Substitutions in a minibinder against the metal sensitive transcriptional repressor of Isosphaera pallida

Target sequence: MSEAAEANPYCEEVRRDLHGRLSKAEGQLRGVGRMIDDQRPVGEVLQQLASIRSAVKGITKAVMRSYLERRAVEIVKTGDPKAIDAMLETLIKFVKE

Starting binder sequence: SMNAREALAALMKIALRTGNVRMARIIYAVYRFLFVDGDDGDDDGSPEERRAHAREMTRLYLDVLRKAAQ

Here is the predicted structure of the unmutated complex.
Amino acid sequence: MSEAAEANPYCEEVRRDLHGRLSKAEGQLRGVGRMIDDQRPVGEVLQQLASIRSAVKGITKAVMRSYLERRAVEIVKTGDPKAIDAMLETLIKFVKE
Amino acid sequence: SMNAREALAALMKIALRTGNVRMARIIYAVYRFLFVDGDDGDDDGSPEERRAHAREMTRLYLDVLRKAAQ
């Protein structure tokens, strides 16, 4: 079991970057709430929601890259097919988001 | 340390050595999601570097398919 990587999956730099991206997305969501309260046109709200989806997709990609980078060196060195399959099965679940 | 692009290429080379089409297909799907498909373009490489890496990944994937067809 890859206990260390699974227990501490994010280095400090990645964690700070992810929090920054999450904070921005939170602000965008609160902004949409205000647009709805202000009765803004539906098209403007939908455009903002599309922007937020794109931001969340970027966060997803950053998490996936971090996971690959933390696990790949050891998995590639050992060549253990079970470990490779487990990592890939984890990643493929989220590829179509 | 190995970046995400290097990791996927190394994993694809493992799939090629073993003729593992399923593994190669998943690696290629993940690669495309991270570096080819999508609207945020979260990719640091120059356009030429991005194209070169994409060509290599496609070549490796096609090599797995050719090996499995033998």
């Amino acid at each position: 079991m890859s206990e260390a990587a699974e227990a501490n999956p994010y280095c400090e730099e990645v964690r700070r970057d992810l929090h920054g991206r999450l904070s921005k997305a939170e602000g965008q969501l609160r902004g949409v709430g205000r647009m709805i309260d202000d009765q803004r046109p539906v098209g403007e709200v939908l455009q903002q929601l599309a922007s937020i989806r794109s931001a969340v997709k970027g966060i997803t990609k950053a998490v996936m890259r971090s996971y690959l980078e933390r696990r790949a060196v050891e998995i590639v060195k050992t060549g253990d097919p079970k470990a490779i399959d487990a990592m890939l099965e984890t990643l493929i679940k989220f590829v179509k988001e | 340390s190995m970046n995400a692009r290097e990791a996927l290429a190394a994993l694809m080379k493992i799939a090629l050595r073993t003729g593992n089409v399923r593994m190669a297909r998943i690696i290629y799907a993940v690669y495309r999601f991270l570096f080819v498909d999508g609207d945020d373009g979260d990719d640091d490489g120059s356009p030429e570097e991005r194209r070169a890496h994409a060509r290599e990944m496609t070549r490796l994937y096609l090599d797995v398919l050719r090996k499995a067809a033998q």

All structures and binding effects described here came from computational prediction, so they are plausible estimates and not measurements.

The first mutant, p.Met23Ile/p.Val30Asn, altered the binder's second helix, where Met23 lay against target Ile84 and Val30 against Leu91 and Val95. Compared with the starting design, the initial reference, it was expected to hurt binding severely. Ile23 shifted to target Leu88, Asn30 kept only Leu91, and the first helix lost contacts with Glu69 and Val76. A polar amide among hydrophobic side chains was a plausible cost, although neither substitution was tested alone.

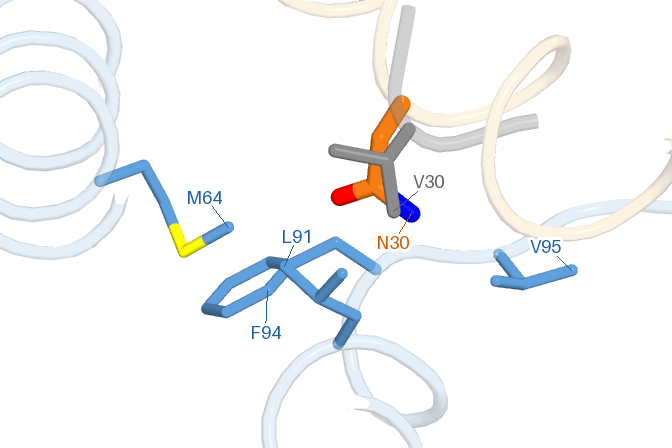
Close-up of p.Val30Asn with target Met64, Leu91, Phe94 and Val95, showing the old side chain in gray, the new one in orange and the target's residues in blue. The close-ups each come from a single predicted structure, whose polar contacts are dashed; the description keeps to bonds found in a majority of the models.

In p.Leu8Ile/p.Ile14Phe, both substitutions fell in the first helix, where Leu8 touched target Leu68 and Ile14 touched Val76 and Ile84. No real change in binding was predicted, and the reference stood. Ile8 kept Leu68, while Phe14 traded Val76 for Gly79 and Pro81, apparently an even exchange.

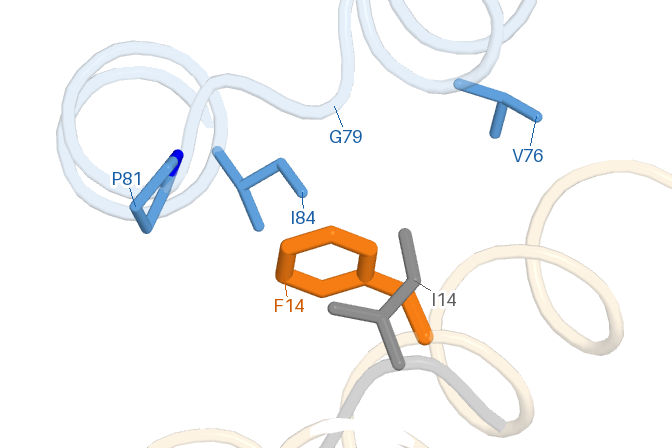
Close-up of p.Ile14Phe with target Val76, Gly79, Pro81 and Ile84.

The mutant p.Met2Gly/p.Ile14Leu changed Ile14 again and removed an N-terminal side chain that only grazed target Glu69 and Val73. It was expected neither to help nor to hurt, and was set aside. Gly2 made no stable contact, but its neighbors picked up Glu69, and Leu14 rested on Ile75 and Ile84. These small rearrangements may have canceled out.

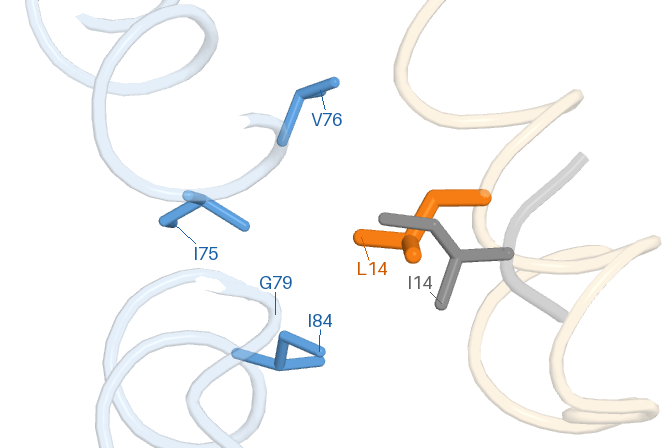
Close-up of p.Ile14Leu with target Ile75, Val76, Gly79 and Ile84.

Next, p.Ile26Val shortened a second-helix residue that sat on target Leu88 and Ile92. Predicted binding stayed level, so Ile26 remained. Valine reached both partners, suggesting that the extra carbon was dispensable, although binder Arg22 lost its salt bridge to Glu89.

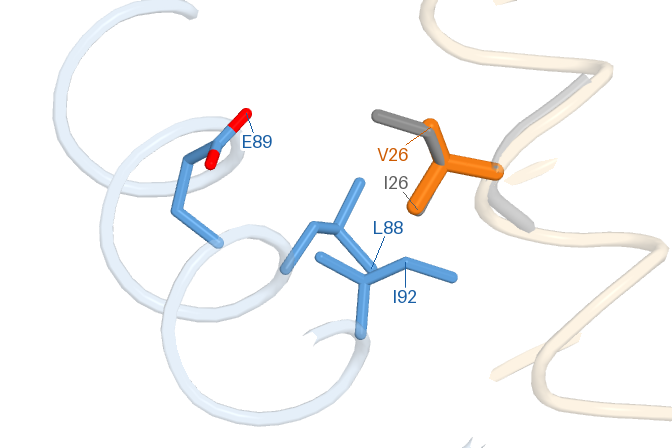
Close-up of p.Ile26Val with target Leu88, Glu89 and Ile92.

The substitution p.Ile14Val trimmed the side chain touching target Val76 and Ile84. Its expected effect was negligible, and the reference was kept. Val14 held only Ile84, while binder Met2 settled on Val73. Position 14 seemed to accept hydrophobic residues of quite different sizes.

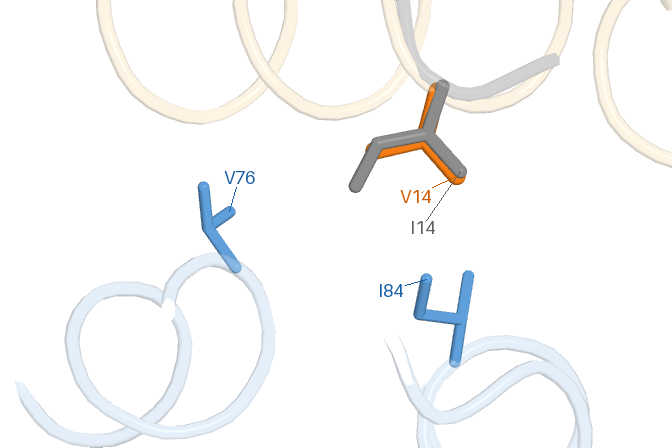
Close-up of p.Ile14Val with target Val76 and Ile84.

In the loop after the second helix, p.Asp37Gln replaced a residue whose backbone hydrogen-bonded to target Lys61. This mutant was predicted to bind much like the reference and was not adopted. Gln37 made the same bond, which presumably did not need the acidic side chain.

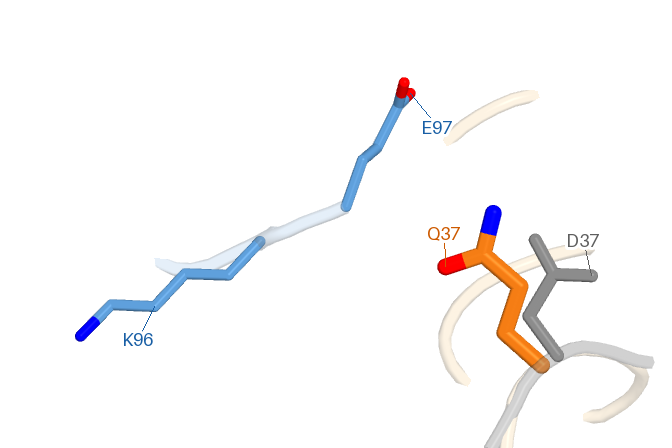
Close-up of p.Asp37Gln with target Lys96 and Glu97.

The mutant p.Ile14Val/p.Met23Phe changed two residues that both touched target Ile84, with Ile14 also reaching Val76. It was expected to help and became the reference. Phe23 spanned target Ile84, Met87 and Leu88, Val14 lay on Ile75 and Val76, and binder Met2 and Leu11 gained Ala72. Because p.Ile14Val alone had been neutral, the benefit probably came from the phenyl ring covering more of this hydrophobic patch, though the two may have cooperated.

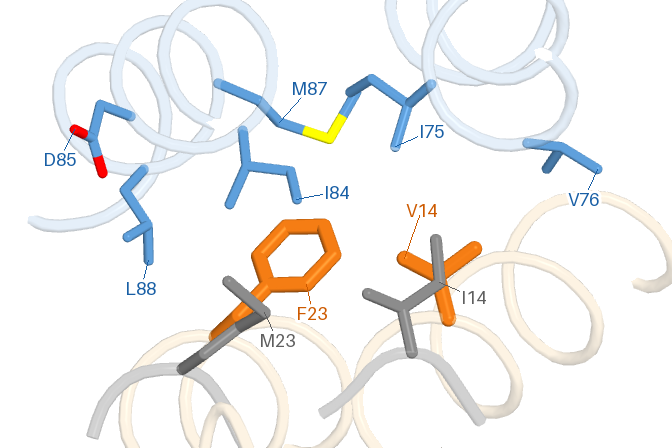
Close-up of p.Ile14Val/p.Met23Phe with target Ile75, Val76, Ile84, Asp85, Met87 and Leu88.

With p.Asp40Asn, a charge was removed from a loop residue that had no stable target contact in the new reference. Binding was expected to be unaffected, and Asp40 stayed. Asn40 merely brushed target Lys61, probably too peripheral a contact to matter.

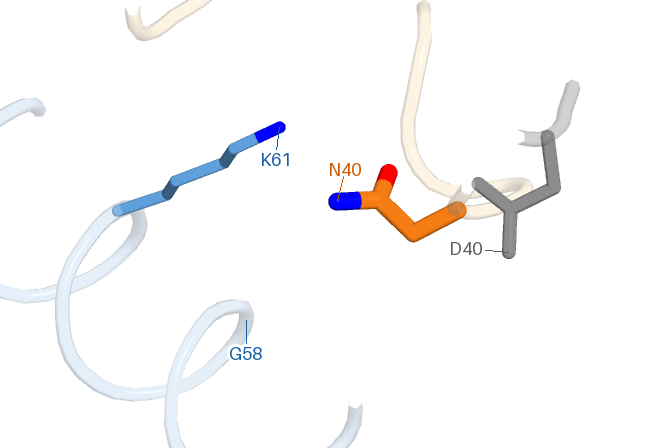
Close-up of p.Asp40Asn with target Gly58 and Lys61.

The mutant p.Ala10Asp/p.Phe33Gln put a polar residue in each helix. Ala10 had scarcely reached target Val76, whereas Phe33 lay across Lys57, Thr60, Lys61 and Met64. The pair was expected to hurt and was dropped. Asp10 pressed on Val76, and Gln33 left its old partners for Phe94 and Val95, hydrogen-bonding to the latter's backbone. Losing the ring's broad packing was a likely cause, but the two effects could not be separated.

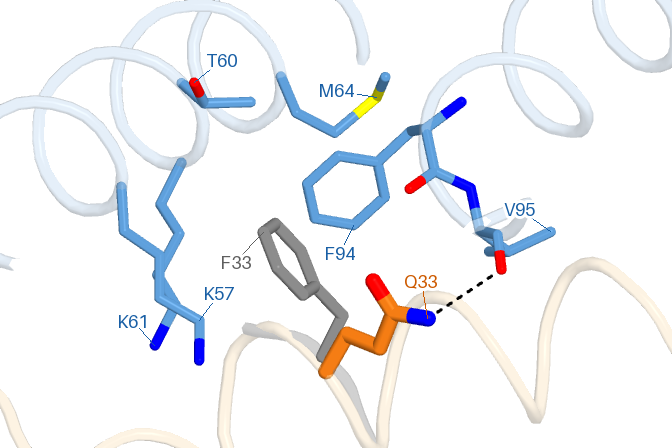
Close-up of p.Phe33Gln with target Lys57, Thr60, Lys61, Met64, Phe94 and Val95.

At the end of the second helix, p.Leu34Trp enlarged a residue resting on target Lys61 and Arg65. The prediction was that it would hurt, so Leu34 stayed. Trp34 left Arg65, spread over Lys57, Thr60, Lys61 and Met64, and hydrogen-bonded to the backbone of Phe94. Much of that surface already served binder Phe33, so the indole may have crowded its neighbor despite making more contacts.

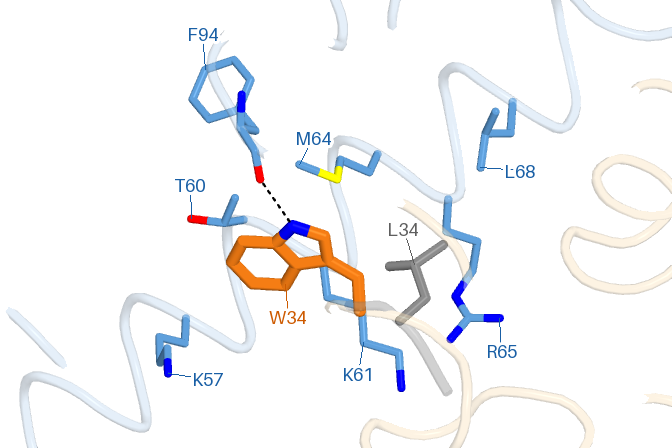
Close-up of p.Leu34Trp with target Lys57, Thr60, Lys61, Met64, Arg65, Leu68 and Phe94.

The substitution p.Ala7His placed an imidazole where a first-helix methyl group met target Leu68. It was expected to hurt badly and was discarded. His7 contacted Glu69 and Ala72 instead, binder Ala4 lost its backbone hydrogen bond to Glu69, and Met2 lost Ala72 and Val73. The helices probably approached too closely here to fit a ring.

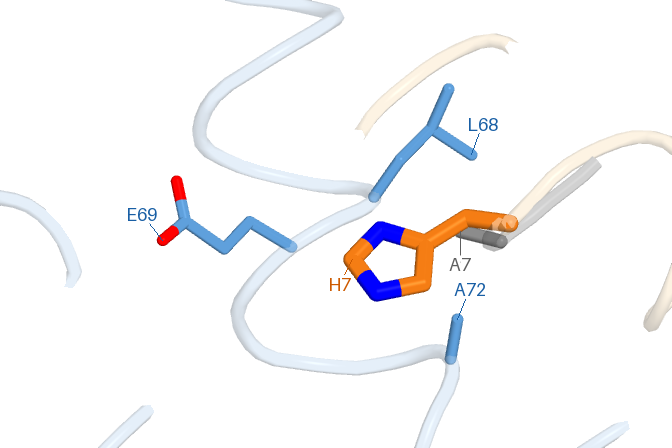
Close-up of p.Ala7His with target Leu68, Glu69 and Ala72.

In p.Ile27Met, the second-helix residue being replaced only skimmed target Met87. This mutant was expected to help, and it took over as the reference. Met27 packed properly against Met87, while binder Phe23 gained Ile75 and Phe33 regained Val95. The longer, flexible side chain seemed to fill a gap that branched isoleucine could not.

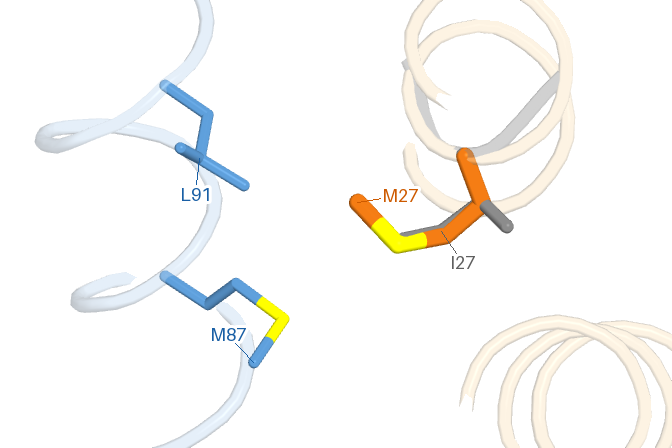
Close-up of p.Ile27Met with target Met87 and Leu91.

The mutant p.Ala10Glu revisited the alanine that lay just within reach of target Val76. Little difference in binding was predicted, and it was not carried forward. Glu10 packed on Val76, perhaps leaving its charge in solvent. This tolerance of an acid pointed further toward p.Phe33Gln as the costly half of the earlier pair.

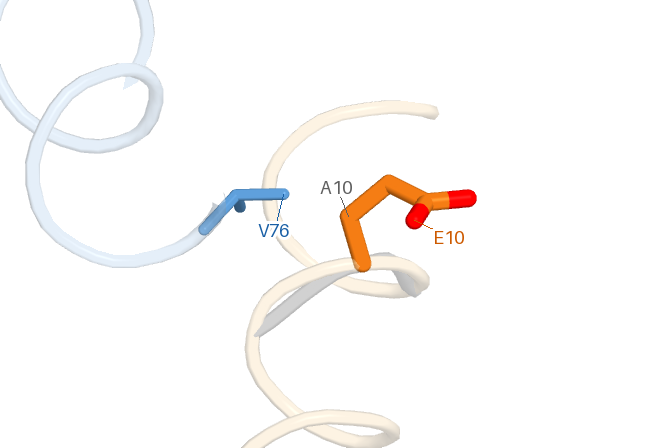
Close-up of p.Ala10Glu with target Val76.

Two tryptophans entered with p.Phe23Trp/p.Asp37Trp. Phe23 had covered target Ile75, Ile84, Met87 and Leu88, and the Asp37 backbone now bonded to Lys57. The mutant was expected to hurt greatly, leaving the reference in place. Trp23 gave up Ile75 and Met87 for Pro81 and a hydrogen bond to Asp85. Trp37 bonded to Lys61 and lay against Glu97, which lost its salt bridge with binder Arg25. The indole at 23 may have been too large for the patch, but either substitution could have been responsible.

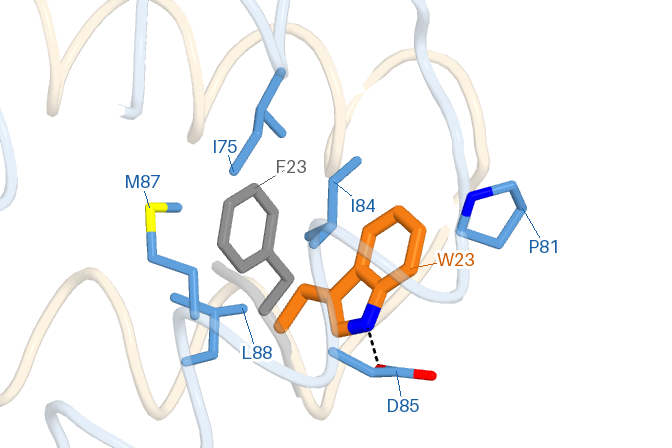
Close-up of p.Phe23Trp with target Ile75, Pro81, Ile84, Asp85, Met87 and Leu88.

Near the N terminus, p.Met2Leu replaced a residue that by now packed on target Ala72 and Val73. It was expected to be neutral, and Met2 was retained. Leu2 kept only Val73, suggesting that this end of the binder contributed little.

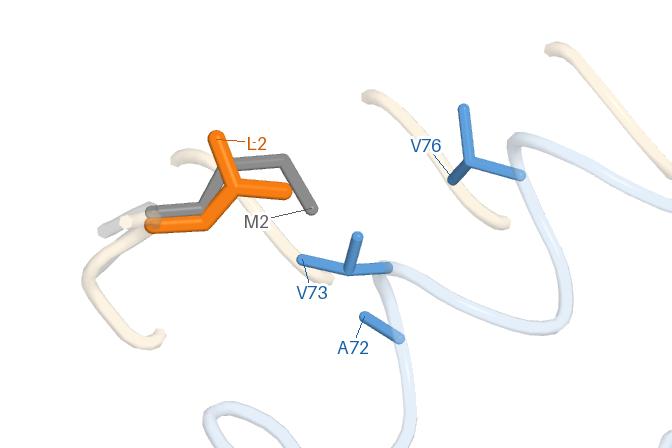
Close-up of p.Met2Leu with target Ala72, Val73 and Val76.

The mutant p.Ile26Leu/p.Val30His changed neighboring turns of the second helix, where Ile26 touched target Leu88, Ile92 and Glu97, and Val30 touched Leu91 and Val95. It was expected to hurt heavily and was rejected. Leu26 traded Glu97 for Leu91 and His30 kept both partners, but binder Phe23, Ala29 and Leu34 lost Ile75, Val95 and Met64, respectively. A larger, polar residue at 30 may have disturbed the helix's seating, although Leu26 could have contributed.

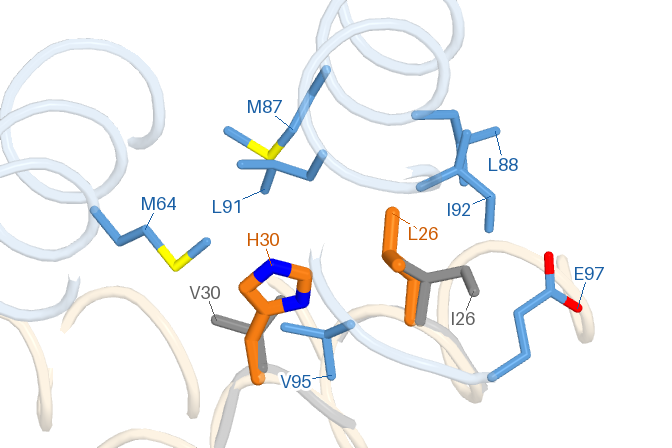
Close-up of p.Ile26Leu/p.Val30His with target Met64, Met87, Leu88, Leu91, Ile92, Val95 and Glu97.

The best design overall was p.Ile14Val/p.Met23Phe/p.Ile27Met, which had a confidently modelled interface and was expected to bind better than the start.

Final binder sequence: SMNAREALAALMKVALRTGNVRFARIMYAVYRFLFVDGDDGDDDGSPEERRAHAREMTRLYLDVLRKAAQ

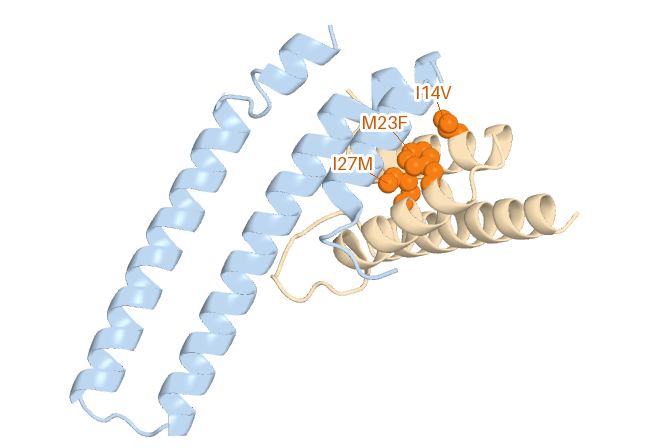
The final complex, with the target in pale blue, the binder in pale orange and side chains differing from the start as orange spheres.

The predictions favored closely fitted hydrophobic packing from both binder helices. In the second, they favored phenylalanine at 23 on target Ile75, Ile84, Met87 and Leu88, methionine at 27 on Met87, and isoleucine or valine at 26 on Leu88 and Ile92. Valine at 30 suited Leu91 and Val95, while Phe33 and Leu34 covered the stretch from Lys57 to Arg65. In the first helix, they favored a small residue at 7 against target Leu68, with Leu8 and Leu11 packing nearby and Ala4 bonding to Glu69. Binder positions 2, 10, 14 and 40 were forgiving, as was glutamine at 37.

The clearest things to avoid were histidine at 7 and tryptophan at 34. Polar residues at 30 or 33 and tryptophans at 23 and 37 were also disfavored, though only on evidence from double mutants. Extra contacts and hydrogen bonds did not reliably improve predicted binding when existing packing was displaced.